# Side-chain substitutions in a minibinder against arrestin domain-containing protein 3

The target is arrestin domain-containing protein 3 from Arachnida, possibly a single domain of it.

Target sequence: MGKLRVFEIVFDNGKSVYNPSELVNGKCIVDLRGDMKMKTLRILMRGVAKVHWTESRSTGNRLGAYTEHYNAEIEYFLKRQVLFGSETGDGREVLTEGRHEFHFSFQLPSGGISTSFEGKYGSIRYWLKAEMEKPWTFNHKAKKHLL

Starting binder sequence: ERRYRVLRPRILPPERDRNGELIVIVVAEAEPLDGSRPDRPVEVEFTVQDRRGRTDPVKAIATIRGSRYVAAGLIFADAEDITEILDVTVRDRQ

Modelled complex:
Amino acid sequence: MGKLRVFEIVFDNGKSVYNPSELVNGKCIVDLRGDMKMKTLRILMRGVAKVHWTESRSTGNRLGAYTEHYNAEIEYFLKRQVLFGSETGDGREVLTEGRHEFHFSFQLPSGGISTSFEGKYGSIRYWLKAEMEKPWTFNHKAKKHLL
Amino acid sequence: ERRYRVLRPRILPPERDRNGELIVIVVAEAEPLDGSRPDRPVEVEFTVQDRRGRTDPVKAIATIRGSRYVAAGLIFADAEDITEILDVTVRDRQ
Repeated sequence: MGKLRVFEIVFDNGKSVYNPSELVNGKCIVDLRGDMKMKTLRILMRGVAKVHWTESRSTGNRLGAYTEHYNAEIEYFLKRQVLFGSETGDGREVLTEGRHEFHFSFQLPSGGISTSFEGKYGSIRYWLKAEMEKPWTFNHKAKKHLL
Repeated sequence: ERRYRVLRPRILPPERDRNGELIVIVVAEAEPLDGSRPDRPVEVEFTVQDRRGRTDPVKAIATIRGSRYVAAGLIFADAEDITEILDVTVRDRQ
């Protein structure tokens, strides 16, 4: 039980499905029971594929087949925006009691990405993460997936 | 900058996702030219070509596997199959 009443990310117009080249517009909502000291409030948008695959290998004899397992991670993008304060600040920023709405806008890449999915060979996931970086203590985080 | 030898660039058999869309996976391995073991992240970029001769870059971050780096790139092709890997470059990640 702290000063933080609400810390969440909402998309404009309730939109949850996005296509390449679209703008991801929304707001980060912070509602405080009292003033909170912080260095920065930032938001990140990240797209990642995790893939695993196998290759059958033959040693040239009838007992020599075996399966080799491989893993890879592909970062499609990582974008960030400062919503409040400064990444280089000394922690003197104060967010006052009450409800705050911080707007963000991220441009999705025009190509080379797919829709999100969870499959047997891996996953493609896109998410936003908002972080309050506080001096000398733990940070607060909020996450939201997009489709 | 450390230099790398690229090994076994190859196109895996194509797959389809649950929507029936084609997924093409390209893979390669790399090792440091100086004979050292992998000890830092590297970026890998494939230059691929489709049946019509168009080329596209595909970026990946390599994973360390024993004495080598292993990288994979995903390609979501239209109606044209990716036919060839023209080039693979490897560099230290900044």

All structures here are modelled, and every statement about binding is a prediction drawn from the modelled interface rather than a measurement.

1. The first variant changes I to E at position 25, in the binder's third strand, and predicted binding is weaker. Neither this variant nor the starting design can be placed on the target with confidence, so the comparison is uncertain and no contact explains it. The starting design remains the parent.

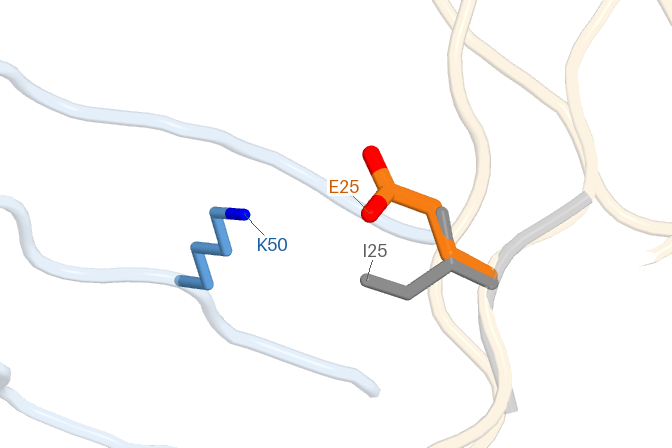
I to E at binder position 25 near target K50, with the old binder laid onto the new pose, the old side chain in gray, the new one in orange and the target in blue. Each close-up shows one of several predicted models, with close polar atoms joined by dashes; the text counts only contacts that most of the models share.

2. With R to K at position 10, in a binder loop, computed binding goes up sharply. The binder now takes a well-defined position, in which K10 forms a salt bridge with target E55 and a hydrogen bond to the backbone of target T54. Both side chains are positive, so charge alone is not the cause. Lysine's compact amine may fit this site better than arginine's broad guanidinium group, although the parent offers no reliable structure for comparison. This variant becomes the parent.

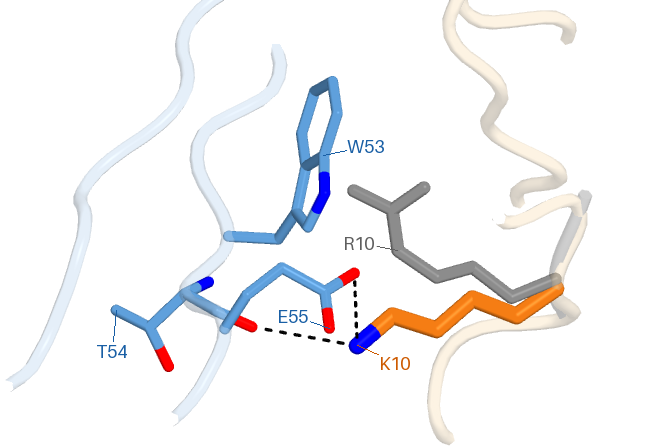
R to K at binder position 10 beside target W53, T54 and E55, with the old binder laid onto the new pose.

3. The next variant combines E to L at position 15, R to V at 65 and L to W at 74, all in strands, and its predicted affinity is lower. Binder E15 hydrogen-bonds to the target backbone at K120, Y121 and G122, whereas leucine only packs there. V65 still rests on target Y70 but gives up arginine's salt bridge with target E68 and its bond to the H69 backbone. W74 keeps target A49 and I124, leaves F117 and reaches K50, V51 and I74. The lost polar contacts plausibly outweigh the added packing, but the effects cannot be separated. The parent is retained.

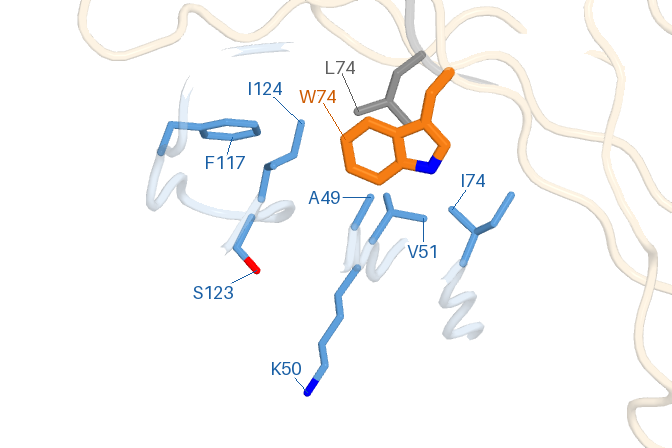
L to W at binder position 74 among target A49, K50, V51, I74, F117, S123 and I124.

4. Changing E to A at position 15 alone makes predicted binding weaker. Glutamate lies along target F117, G119, K120 and Y121 and bonds to the backbone of that turn, while alanine touches only F117. Binder L12 and L74 also lose their packing on target Y121 and F117, respectively. The position appears to need both length and a polar tip, which would also fit the result with leucine. E15 stays.

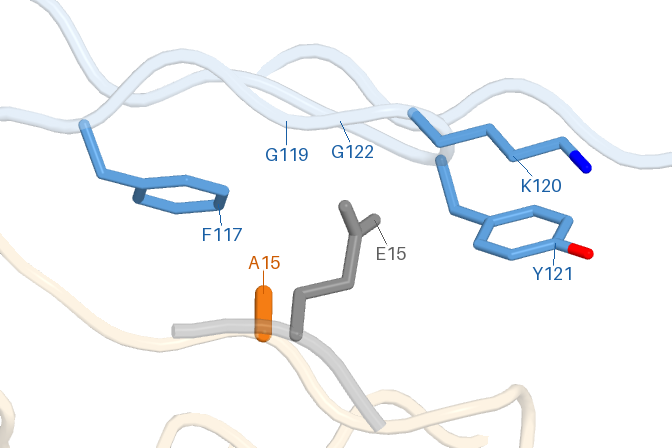
E to A at binder position 15 beside target F117, G119, K120, Y121 and G122.

5. Predicted affinity is higher with D to N at position 17, in the second strand. Aspartate hydrogen-bonds to target T115, and asparagine bonds to S114 as well. An amide can both donate and accept hydrogen bonds, which probably suits this uncharged, hydroxyl-rich loop. Elsewhere, binder R18 settles against target T115 and binder R8 bonds to target Y70, while binder E15 releases the target G122 backbone and binder L74 leaves target F117. N17 is carried forward in the new parent.

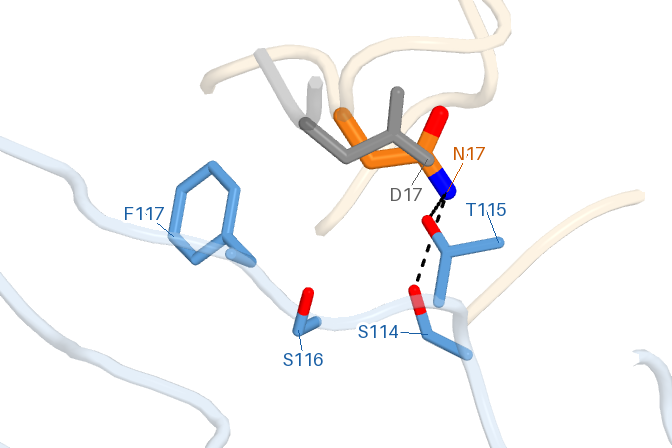
D to N at binder position 17 beside target S114, T115, S116 and F117.

6. R to H at position 65, in the fifth strand, leaves computed binding essentially unchanged. Histidine keeps the packing on target Y70 and replaces arginine's bond to the target H69 backbone with packing and a hydrogen bond at target E68. The exchange seems roughly even, and the parent keeps R65.

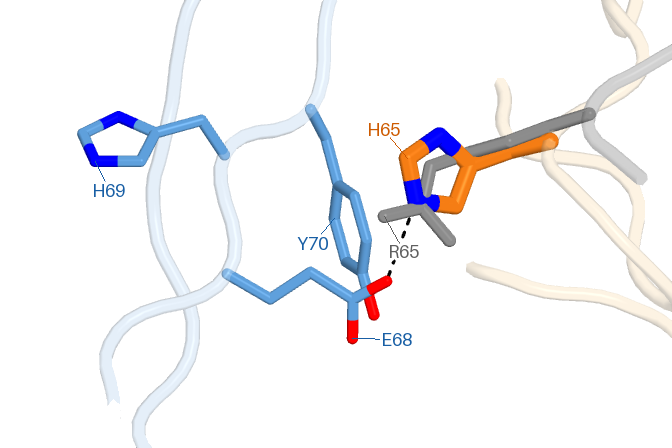
R to H at binder position 65 beside target E68, H69 and Y70.

7. When P to W at position 13, E to V at 29 and R to W at 65 are made together, computed binding goes down. In the binder loop, W13 lies against target Y121 as proline does. V29 still packs on target Y70 but cannot form glutamate's hydrogen bond to it. W65 retains the bond to the target H69 backbone and spreads over H69, Y70 and N71. The contacts do not clearly explain the decline, though removing proline may loosen the loop. None of these substitutions is kept.

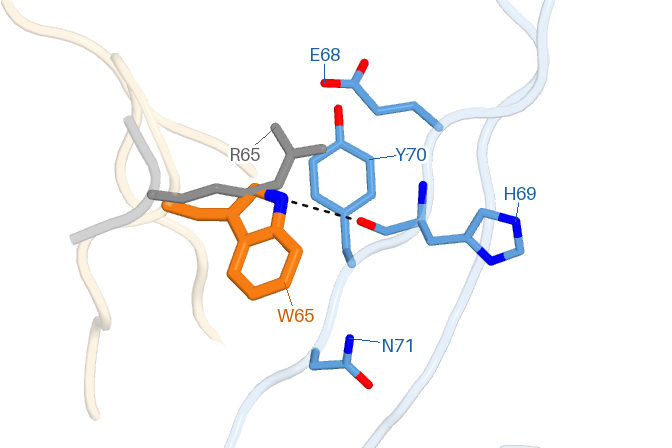
R to W at binder position 65 beside target E68, H69, Y70 and N71.

8. A variant with R to E at position 8, N to Q at 19 and F to Y at 76 has weaker predicted binding. Binder R8, in a loop, packs on target R57 despite their like charges and bonds to target Y70, whereas E8 makes no lasting contact. Q19 turns a glancing touch on target T115 into packing and a hydrogen bond. The new tyrosine at 76 bonds to the target G112 backbone and lies on I113 and S114, but leaves target Y76 and I124. Bonds from binder N17 to target S114 and from binder E29 to target Y70 also disappear. These scattered losses may outweigh the gains, and the parent stands.

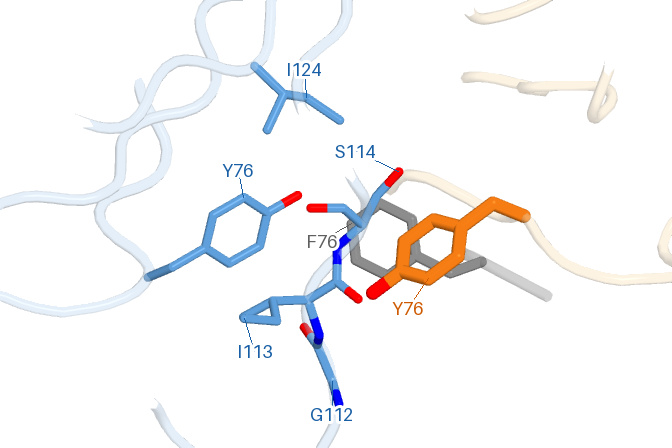
F to Y at binder position 76 among target Y76, G112, I113, S114 and I124.

9. Predicted affinity is about the same with F to L at position 76, in the sixth strand. Phenylalanine touches target Y76, G112, S114 and I124, while leucine reaches only S114. The ring's wider contact therefore seems to contribute little on balance. The substitution is not adopted.

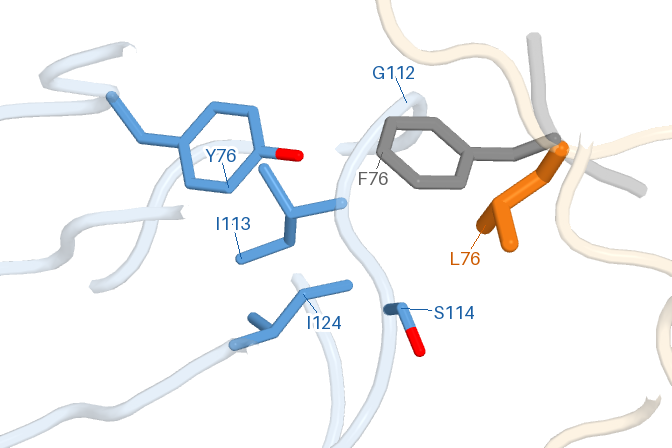
F to L at binder position 76 among target Y76, G112, I113, S114 and I124.

10. Combining K to P at position 59, F to T at 76 and E to R at 84 makes no appreciable difference to predicted binding. Binder positions 59 and 84 have no persistent target contact before or after, and T76 only grazes target S114. Binder R8 trades its bond to target Y70 for a salt bridge with E55. The result again suggests that the ring at 76 is dispensable, and the parent is unchanged.

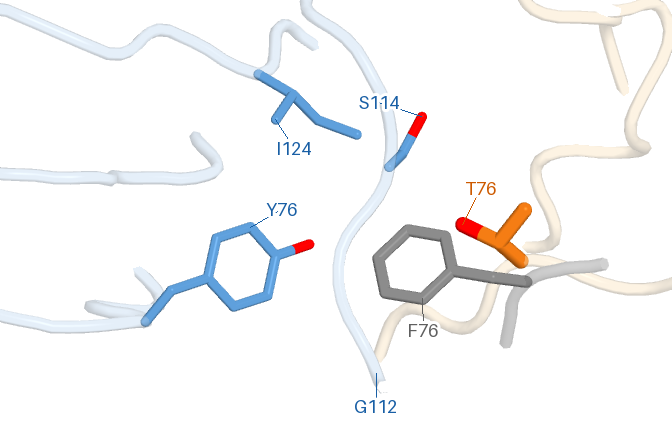
F to T at binder position 76 near target Y76, G112, S114 and I124.

11. With T to V at position 47, computed binding holds level. Neither residue, in the fourth strand, engages the target, so replacing a hydroxyl with a methyl group probably has little to act on. T47 is retained.

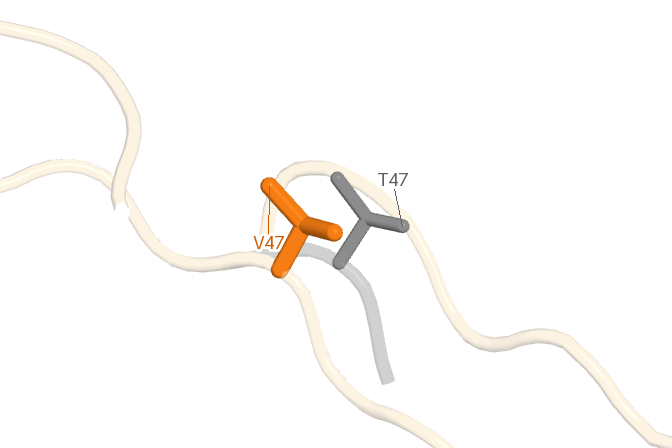
T to V at binder position 47, with no target residue close enough to be drawn.

12. The loop substitutions K to R at position 10, L to I at 12 and P to L at 13 together make predicted affinity much lower. In the parent, K10 pairs with target E55, L12 packs on target W53 and Y121, and P13 rests on Y121. The variant has no reliable placement on the target at all. The return of arginine is a likely contributor, given variant 2, but altered branching at 12 and the loss of proline may also matter. The parent loop is kept.

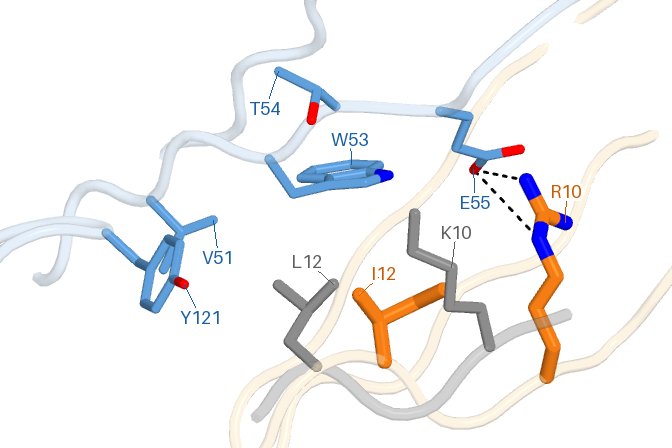
L to I at binder position 12 and K to R at position 10, near target V51, W53, T54, E55 and Y121.

13. With R to E at position 18, A to S at 72 and L to F at 74, computed binding goes down steeply. From its loop, binder R18 packs on target T115 and L147 and bonds to the side chain and backbone of S116. E18 holds none of these contacts, and neighbouring N17 loses its bonds to target S114 and T115. S72 touches target V51 as alanine does, while F74 adds target V51 and F117 to leucine's A49 and I124. Release of the target's S114 to S116 segment is the most evident explanation, although the substitution at 18 is not tested alone. The variant is set aside.

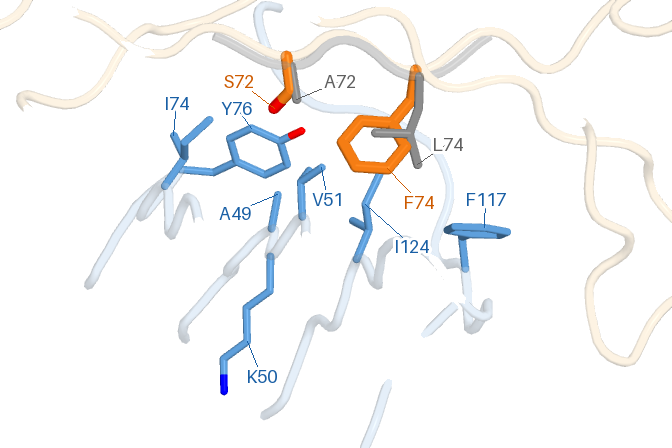
L to F at binder position 74 and A to S at position 72 near target A49, K50, V51, I74, Y76, F117 and I124, with the old binder laid onto the new pose.

14. Predicted binding is comparable to the parent's after E to L at position 29, in the third strand. Leucine preserves the packing on target Y70 without the hydrogen bond, and binder R8 gains a salt bridge with target E55. Either that bond matters little or the new pairing compensates for it. E29 stays.

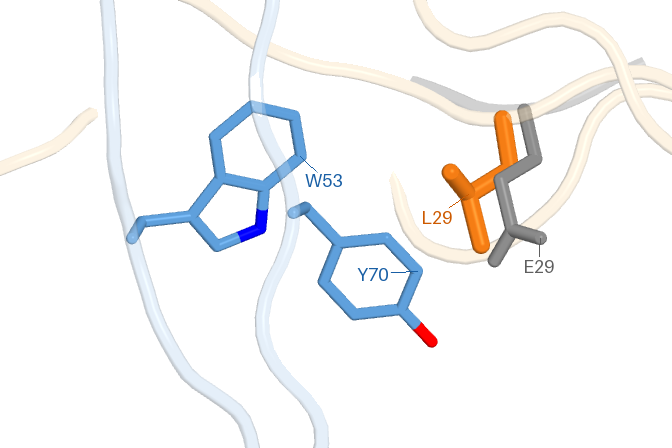
E to L at binder position 29 beside target W53 and Y70.

15. R to K at position 65, Y to W at 69 and F to V at 76 jointly give higher predicted affinity. K65 keeps arginine's contacts with target Y70 and the H69 backbone, and adds packing and a salt bridge at target E68. Binder position 69 has no sustained target contact with either ring. V76 touches only target S114, and binder N17 loses its bond to target T115. The salt bridge is a plausible source of the gain, but no variant isolates it. All three substitutions are carried forward.

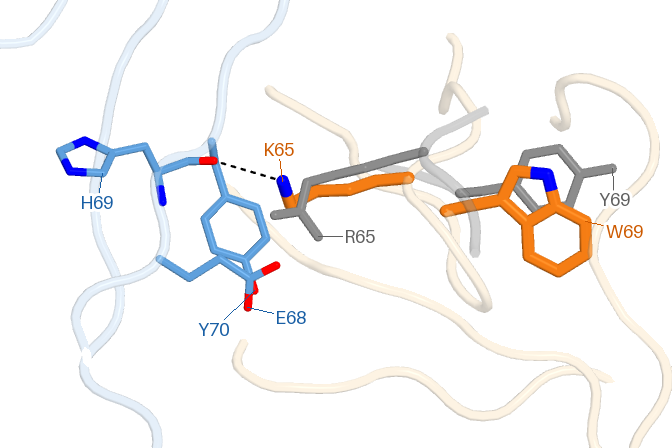
R to K at binder position 65 and Y to W at position 69, near target E68, H69 and Y70.

Variant 15 is the best design overall, with a confidently modelled interface and far stronger predicted binding than the start. It carries K10, N17, K65, W69 and V76.

Final binder sequence: ERRYRVLRPKILPPERNRNGELIVIVVAEAEPLDGSRPDRPVEVEFTVQDRRGRTDPVKAIATIKGSRWVAAGLIVADAEDITEILDVTVRDRQ

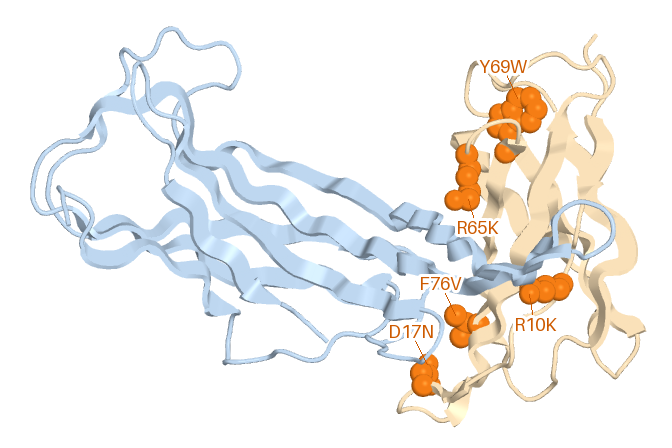
The whole final complex, with the target in pale blue, the binder in pale orange and the side chains that differ from the start as orange spheres.

Against this target, the predictions favor a nonpolar centre bordered by polar contacts. In the centre, binder L12, P13, I23, I25, V27, V70, A72 and L74 cover target V51, W53, F117, Y121 and I124, though none is varied alone within a reliably modelled complex. At the border, the best-supported choices are lysine at 10 for target E55, glutamate at 15 for the backbone around target K120, and asparagine at 17 for target S114. Arginine at 18, against target T115 and S116, and lysine at 65, against target E68, are favored on the evidence of combined substitutions. Position 29 accepts glutamate or leucine on target Y70, and position 76 needs no aromatic ring. The predictions argue against arginine at 10, shortening the side chain at 15 and, less directly, acidic residues at 8 or 18. Larger aromatic residues at 13, 65 or 74 appear only in combinations with weaker predicted binding, even where they add packing.